Biochemist: The target is a cyanobacterial protein annotated as a transposase putative helix-turn-helix domain-containing protein, or possibly one domain of it: MLHKAVQVRLYPSQQQILLAQTFGRARWWWNYALNKSIGTYKQTGKRLGQLALNALLPKLKKAEDTCWLANCYSQVLQATTLNLTTAYKNFFDKRAGFPKFKSK

The starting binder is a nanobody of 115 residues: QVQLQESGGGLVQPGGSLRLSCAASGSTFSDYYMGWYRQPPGKQREWVATIVSGGLIFYADSVKGRFAISRDNAKNTVYLQMNDLKPEDTAVYYCNANSYYDDSWGQGTQVTVSS

Computed backbone of the complex, before any changes:
Amino acid sequence: MLHKAVQVRLYPSQQQILLAQTFGRARWWWNYALNKSIGTYKQTGKRLGQLALNALLPKLKKAEDTCWLANCYSQVLQATTLNLTTAYKNFFDKRAGFPKFKSK
Amino acid sequence: QVQLQESGGGLVQPGGSLRLSCAASGSTFSDYYMGWYRQPPGKQREWVATIVSGGLIFYADSVKGRFAISRDNAKNTVYLQMNDLKPEDTAVYYCNANSYYDDSWGQGTQVTVSS
């Protein structure tokens, strides 16, 4: 019989797997919303606000490529929108640099 | 994953100019946000300028009107033209490439502005 806490540490818990999936989905939404905001700014000179960004989610949740968003905890997606619009506010208020894409 | 190499740093007198270059290796260069950051002695790294795909450009207030960022997608290179340099511009300058999948940094190039 092998004495091994080491082997137990090689398999993440279900909580760790669920947490990693949640962060990846929030990261995806941050990046999508940032990219959409830049495109809108190029076209119109205006940034999308929190309400306008959140209004994109119902259509994305129904689209084939992004329907997995319907399985995301909606408060996580809405918090991500708030964080992005806060990052824009900090940029325009000269407290931070331009918001960046989040990589894995 | 893109690899970045900065060049063009050096010693310059106040009021002088330098042009930094950042060469990128990778087939997806045009999709990246490219940026310049700097770390003054004993201070945190701070943002200087960003050029996004599609050509929008943003500058920190401290360098606006003096610095110009540009990119040449055919050469996979981003530039920072620095004019009217001041002692407070003394720093290690870092190139950044940022995308959905990659947040890569160069090793930095020293800029020293001193009489």

Where do they meet?

Structural biologist: At a site where a helix, carrying target N31, I38, Y41 and K42, lies near target F91 and the loop that follows it. Numbering is sequential along each chain, with no antibody scheme. All structures and binding effects here are predicted, not measured.

In the binder's CDR2, L56 lies against target Y41 and K42, and F58 against target F91 and F98. In CDR1, Y33 meets target I38 and F101. From CDR3, N98 and Y100 both reach target F101, while D103 forms a salt bridge with target K100. The framework contributes too: W47 rests on target F91 and G97, and D61 pairs with target K94.

Biochemist: Taking the starting design as the parent sequence, what does F58A in CDR2 do?

Structural biologist: It ranks far worse. The binder's phenylalanine nestles against target F91 and F98, whereas the alanine mutant cannot be placed on the target with confidence. A methyl group covers little of those rings, so I infer that the aromatic cluster is an important anchor.

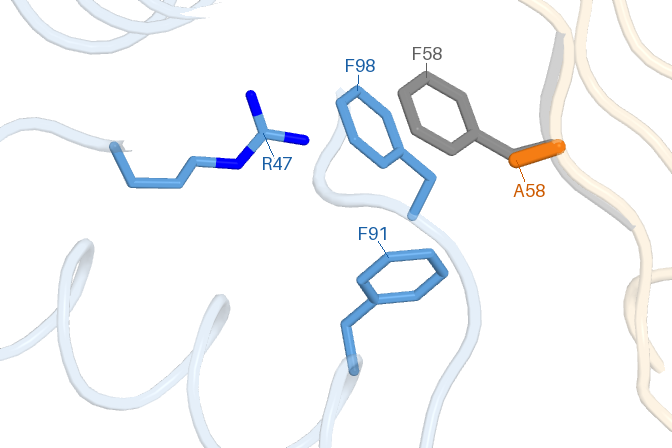
F58A is laid onto the parent's pose near target F91 and F98, with the old side chain gray, the new one orange and target residues blue. Dashes in these pictures mark polar contacts in a single prediction; the description keeps to bonds found in a majority of the models.

Biochemist: And L56N, in the same loop?

Structural biologist: That mutant also ranks far worse. Binder L56 leans on target Y41 and K42, and with asparagine there is no reliable pose. The two side chains are similar in size, but an amide probably suits a tyrosine ring and lysine's hydrocarbon stem less well than leucine does.

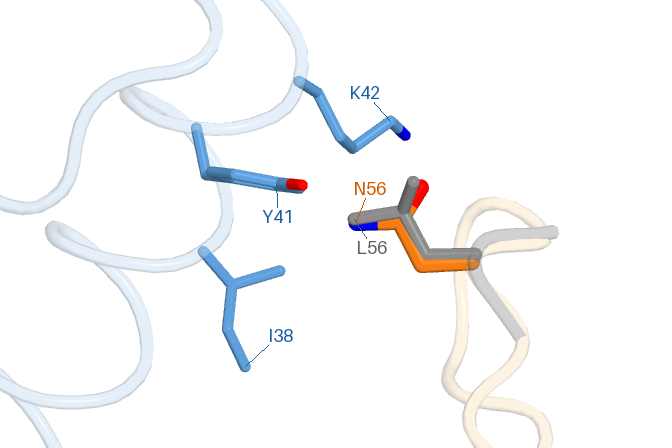
L56N is overlaid on the parent's pose beside target I38, Y41 and K42.

Biochemist: What about a longer side chain there, L56R?

Structural biologist: Far worse than the parent sequence, with the binding position uncertain. Arginine gives up leucine's compact nonpolar shape and would bring a positive charge close to target K42. Repulsion may contribute, but neutral asparagine does badly too, so losing leucine's fit is the simpler explanation.

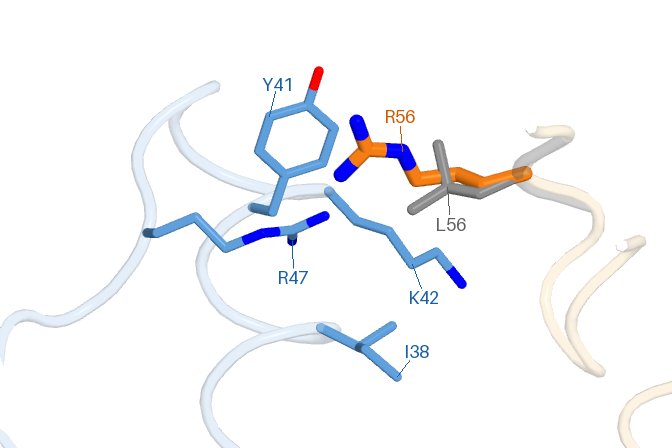
L56R is superimposed on the parent's pose with target Y41, K42 and R47.

Biochemist: How does Y100H with D102P fare, both in CDR3?

Structural biologist: The pair ranks far worse. In the parent sequence, binder Y100 contacts target N31 and F101, while binder D102 only grazes target S103. The mutant has no dependable pose. Histidine offers a smaller, more polar ring, and proline restricts the loop's backbone, so either could be responsible.

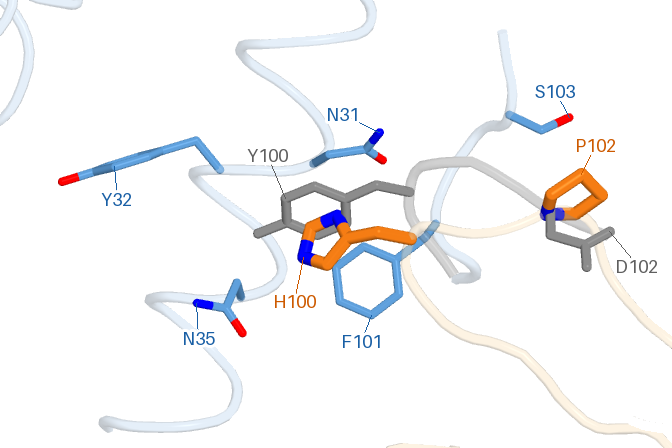
Y100H and D102P appear with target N31, F101 and S103.

Biochemist: Suppose L56G in CDR2 is combined with N98D in CDR3.

Structural biologist: The ranking is far worse, and the complex is unresolved. Glycine removes the side chain that meets target Y41 and K42. Binder N98 sits against target K100 and F101 and hydrogen-bonds to the latter's backbone. Aspartate keeps that shape but lacks the amide's hydrogen-bond donor. Since replacing L56 alone is already damaging, this says little about aspartate itself.

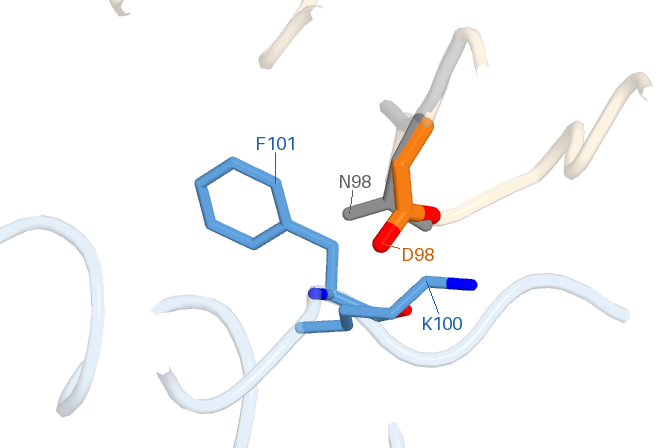
N98D is laid onto the parent's pose next to target K100 and F101.

Biochemist: What happens with V52Y in CDR2?

Structural biologist: It ranks far worse. The binder's valine just brushes target I38 and F98, and the tyrosine mutant settles into no convincing arrangement. A light contact need not mean spare room: the large ring may simply not fit between the target's helix and loop.

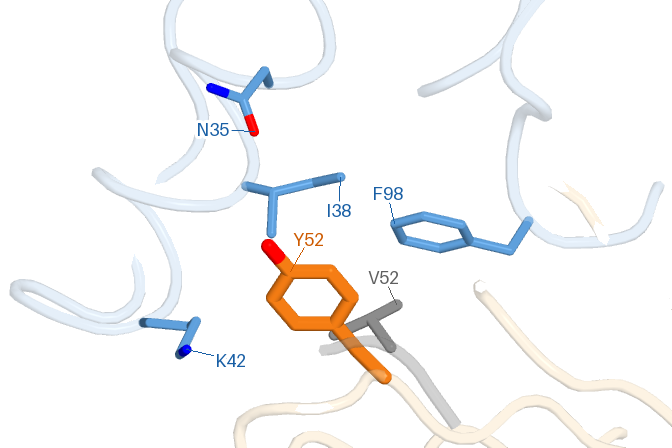
V52Y is shown among target N35, I38, K42 and F98.

Biochemist: How about Y33N in CDR1 together with Y101Q in CDR3?

Structural biologist: This mutant ranks better, and both replacements enter the parent sequence. Binder Y33 presses against target I38 and F101, while asparagine only skims them. At binder position 101, tyrosine and glutamine alike make marginal contact with target S103. Meanwhile, binder V52 now sits firmly against target F98. Removing bulk at position 33 may let CDR2 settle closer, though neither replacement can be credited separately.

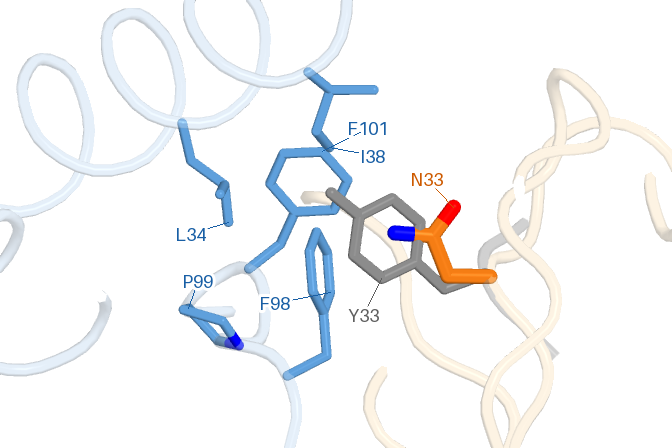
Y33N is drawn with target I38, F98 and F101.

Biochemist: On that new parent sequence, what does G54I in CDR2 do?

Structural biologist: It ranks about the same, so glycine stays. The binder's backbone hydrogen-bonds to target K42 with either residue, and isoleucine adds contact with target I38 and K42. There is evidently room for it in the model, but the contacts don't explain why the extra packing brings no gain.

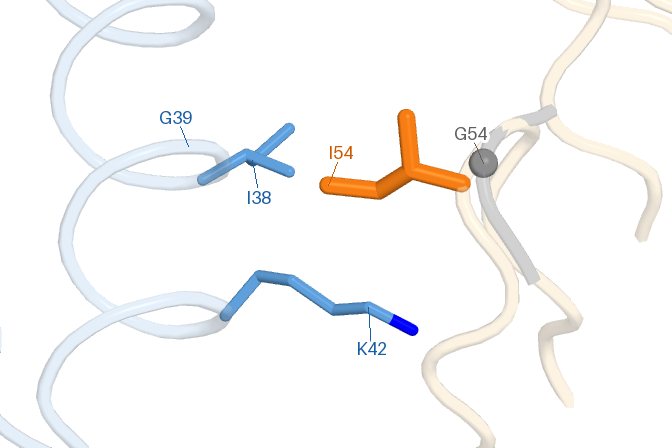
G54I is displayed beside target I38, G39 and K42.

Biochemist: And V52T, also in CDR2?

Structural biologist: Threonine ranks better and joins the parent sequence. By now the binder's valine lies against both target I38 and F98, and threonine retains only the F98 contact. It preserves valine's small, branched shape while exchanging a methyl for a hydroxyl. That may suit a tight, partly exposed spot, but no new hydrogen bond to the target appears, and the contacts leave the gain unexplained.

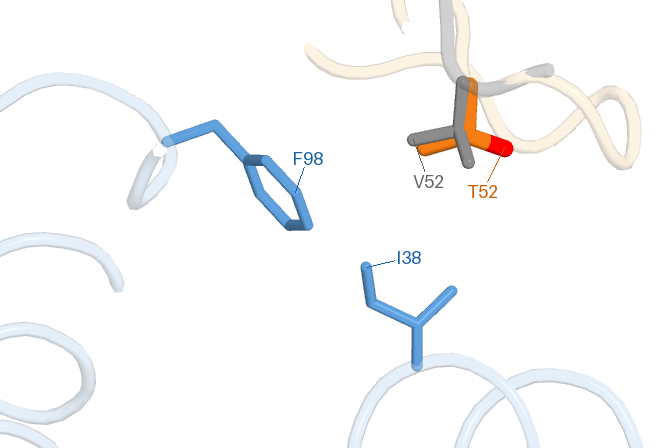
V52T is pictured with target I38 and F98.

Biochemist: What comes of pairing T52D with L56A in that loop?

Structural biologist: A far worse ranking, and no trustworthy pose. Aspartate would put a charge where binder T52 meets the ring of target F98. Alanine would withdraw most of the side chain covering target Y41 and K42. Both are plausible costs, and I cannot divide the loss between them.

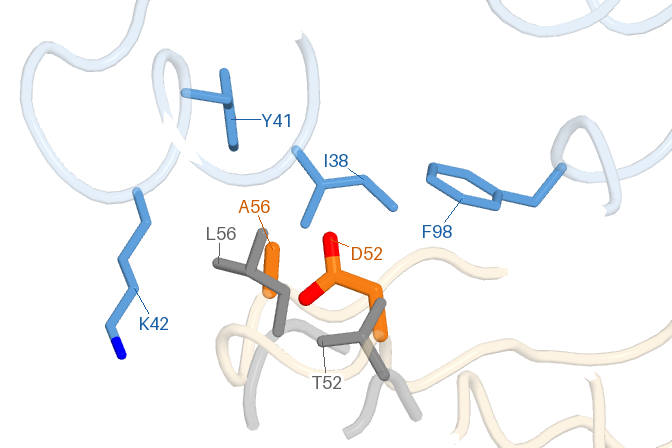
T52D and L56A are shown near target I38, Y41, K42 and F98.

Biochemist: What about T50L, at the start of CDR2?

Structural biologist: It ranks far worse. Leucine touches target F98 just as threonine does, but binder W47 loses the contact it has with that ring in the current parent sequence. The larger side chain seems to crowd out its neighbour. Adding hydrophobic bulk can cost more than it gains when several residues share one target ring.

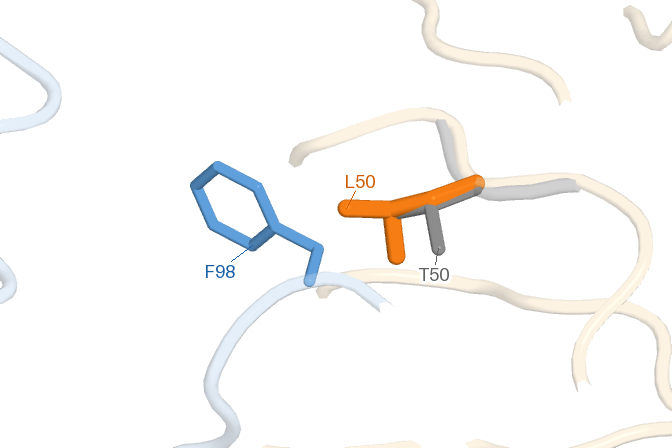
T50L is drawn beside target F98.

Biochemist: Consider L56W in CDR2 with D103I in CDR3.

Structural biologist: Together they rank far worse, leaving the binder's placement in doubt. Tryptophan is hydrophobic, but may be too broad for leucine's place against target Y41 and K42. Isoleucine cannot make the salt bridge that binder D103 forms with target K100. With both contacts disturbed, neither replacement can take the blame alone.

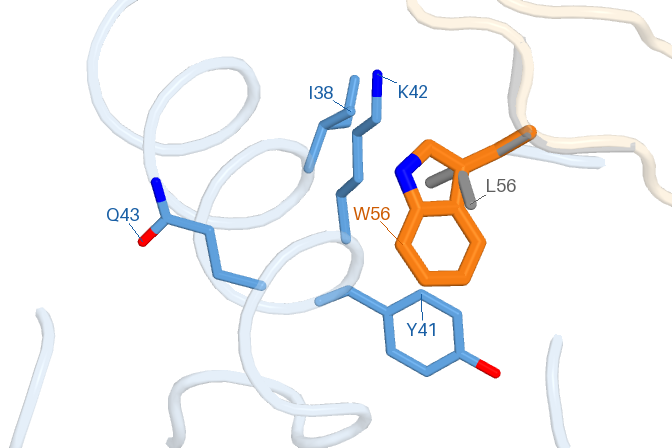
L56W is overlaid on the parent's pose near target Y41, K42 and Q43.

Biochemist: How does N98F in CDR3 do by itself?

Structural biologist: This mutant ranks far worse. The binder's asparagine fits against target K100 and F101, with its hydrogen bond to the F101 backbone. Phenylalanine instead meets target I38 and F98, and the binder adopts a different pose. Its ring cannot supply that bond, which suggests that the small amide helps hold CDR3 in register along the target loop.

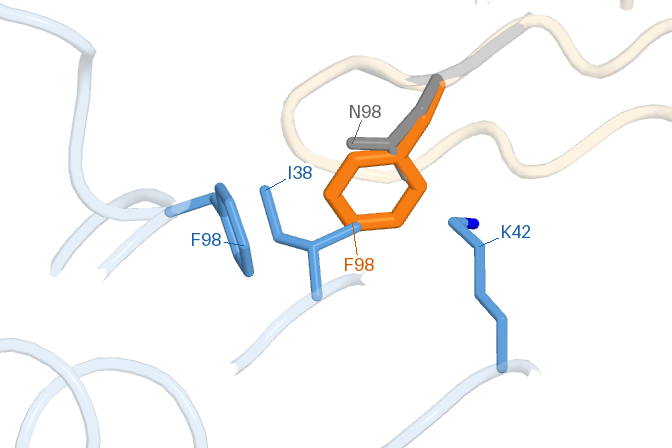
N98F is shown with target I38, K42 and F98, with the old binder laid onto the new pose.

Biochemist: And N98R with D102G, within the same loop?

Structural biologist: They rank far worse as well, with no pose to rely on. Arginine can donate hydrogen bonds, but it is much longer than asparagine and would place a positive charge near target K100. Glycine removes a slight touch on target S103 and may loosen CDR3. The result fits a need for binder N98 without isolating it.

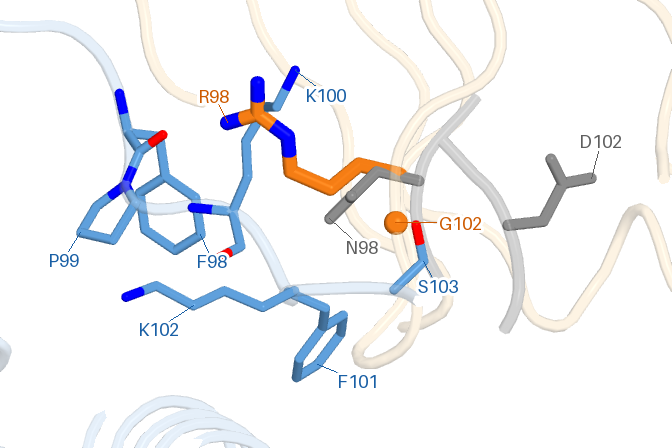
N98R and D102G are laid onto the parent's pose along target K100, F101 and S103.

Biochemist: What does Y100W in CDR3 do?

Structural biologist: Tryptophan ranks better, so it becomes part of the parent sequence. At this stage the binder's tyrosine contacts target N31, N35 and F101. Tryptophan keeps N31 and F101, gives up N35, and reaches target W28 and Y32. Its broader ring system probably covers this aromatic patch more fully. That would also fit the poor showing of the smaller histidine, although that replacement comes paired with a proline.

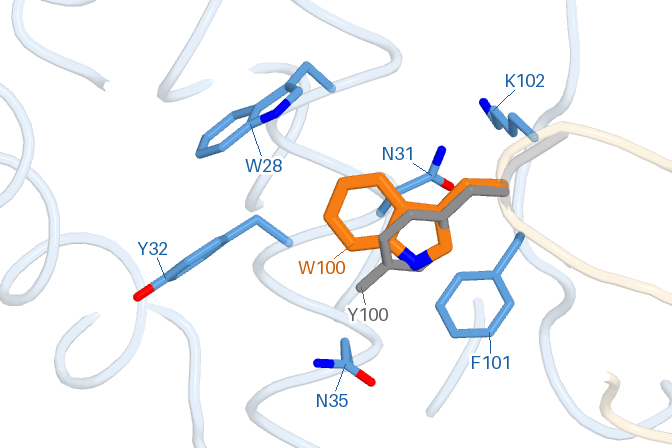
Y100W is pictured among target W28, N31, Y32, N35 and F101.

Biochemist: How about G54Y in CDR2 plus D103Y in CDR3?

Structural biologist: The combination ranks far worse and yields no credible pose. Binder G54 hydrogen-bonds through its backbone to target K42. Isoleucine is tolerated there, so having a side chain is not itself a problem, though tyrosine could be too large. The other replacement removes the charge that pairs with target K100, which might suffice to explain the loss.

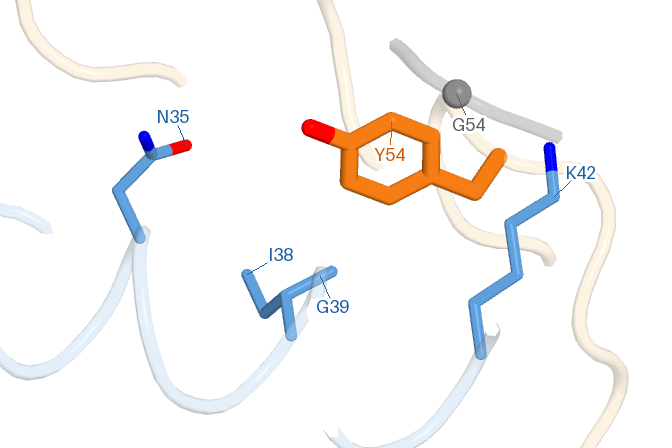
G54Y is shown near target I38, G39 and K42.

Biochemist: And D103E in CDR3, which keeps the charge?

Structural biologist: It ranks worse, so aspartate stays. Glutamate preserves the salt bridge to target K100 and also lies against that lysine. The contacts alone don't account for the drop. Perhaps the longer, more flexible side chain makes the same pairing with less favorable geometry.

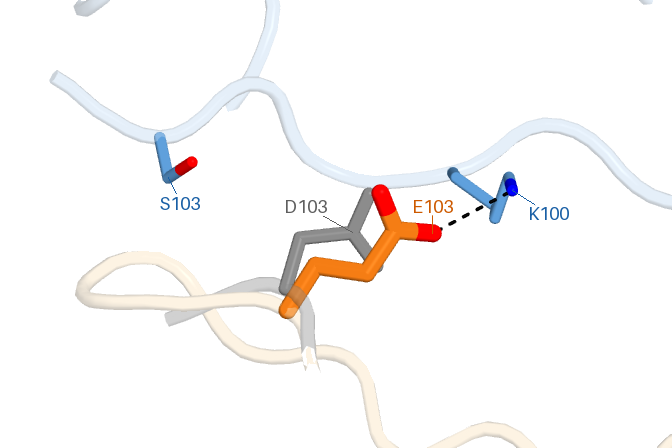
D103E is drawn with target K100 and S103.

Biochemist: Which design comes out best overall?

Structural biologist: The one carrying Y33N, V52T, Y100W and Y101Q. It ranks far better than the start and has a confidently predicted interface, though whether it really binds is unknown.

Its sequence is: QVQLQESGGGLVQPGGSLRLSCAASGSTFSDYNMGWYRQPPGKQREWVATITSGGLIFYADSVKGRFAISRDNAKNTVYLQMNDLKPEDTAVYYCNANSWQDDSWGQGTQVTVSS

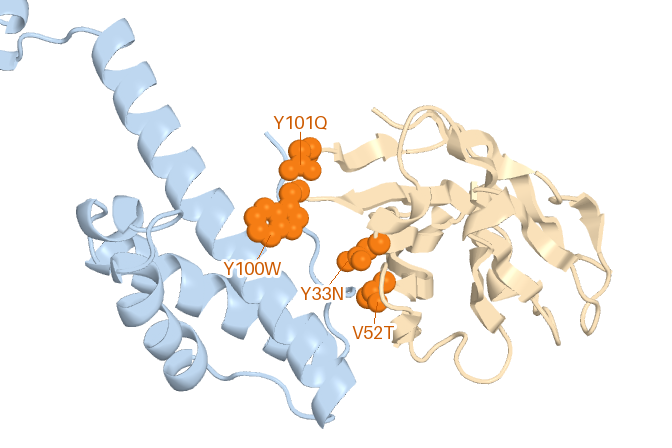
The whole final complex shows the target in pale blue and the binder in pale orange, with side chains that differ from the start as orange spheres.

Biochemist: So what does this target want from a binder?

Structural biologist: The predictions favor close-fitting cover for its aromatic residues. On the binder, that means phenylalanine at 58 against target Y41, F91 and F98, supported by framework W47, and tryptophan at 100 against target W28, N31, Y32 and F101. Small threonines suit binder positions 50 and 52, beside target F98, and leucine suits 56, against target K42. Asparagine at 33 and glutamine at 101 are favored as a pair.

Polar contacts complete the modelled interface. Binder N98 bonds to the backbone of target F101, and the backbone of binder G54 to target K42. Binder D103 pairs with target K100, where aspartate is preferred to glutamate. Binder D61 pairs with target K94, despite the like charge of binder K64 nearby, though neither framework residue is varied here.

The predictions argue against stripping the ring from binder position 58, making 56 polar or positively charged, and putting bulky side chains at 50, 52 or 98. Extra size pays at binder position 100, where the target offers more aromatic surface to cover.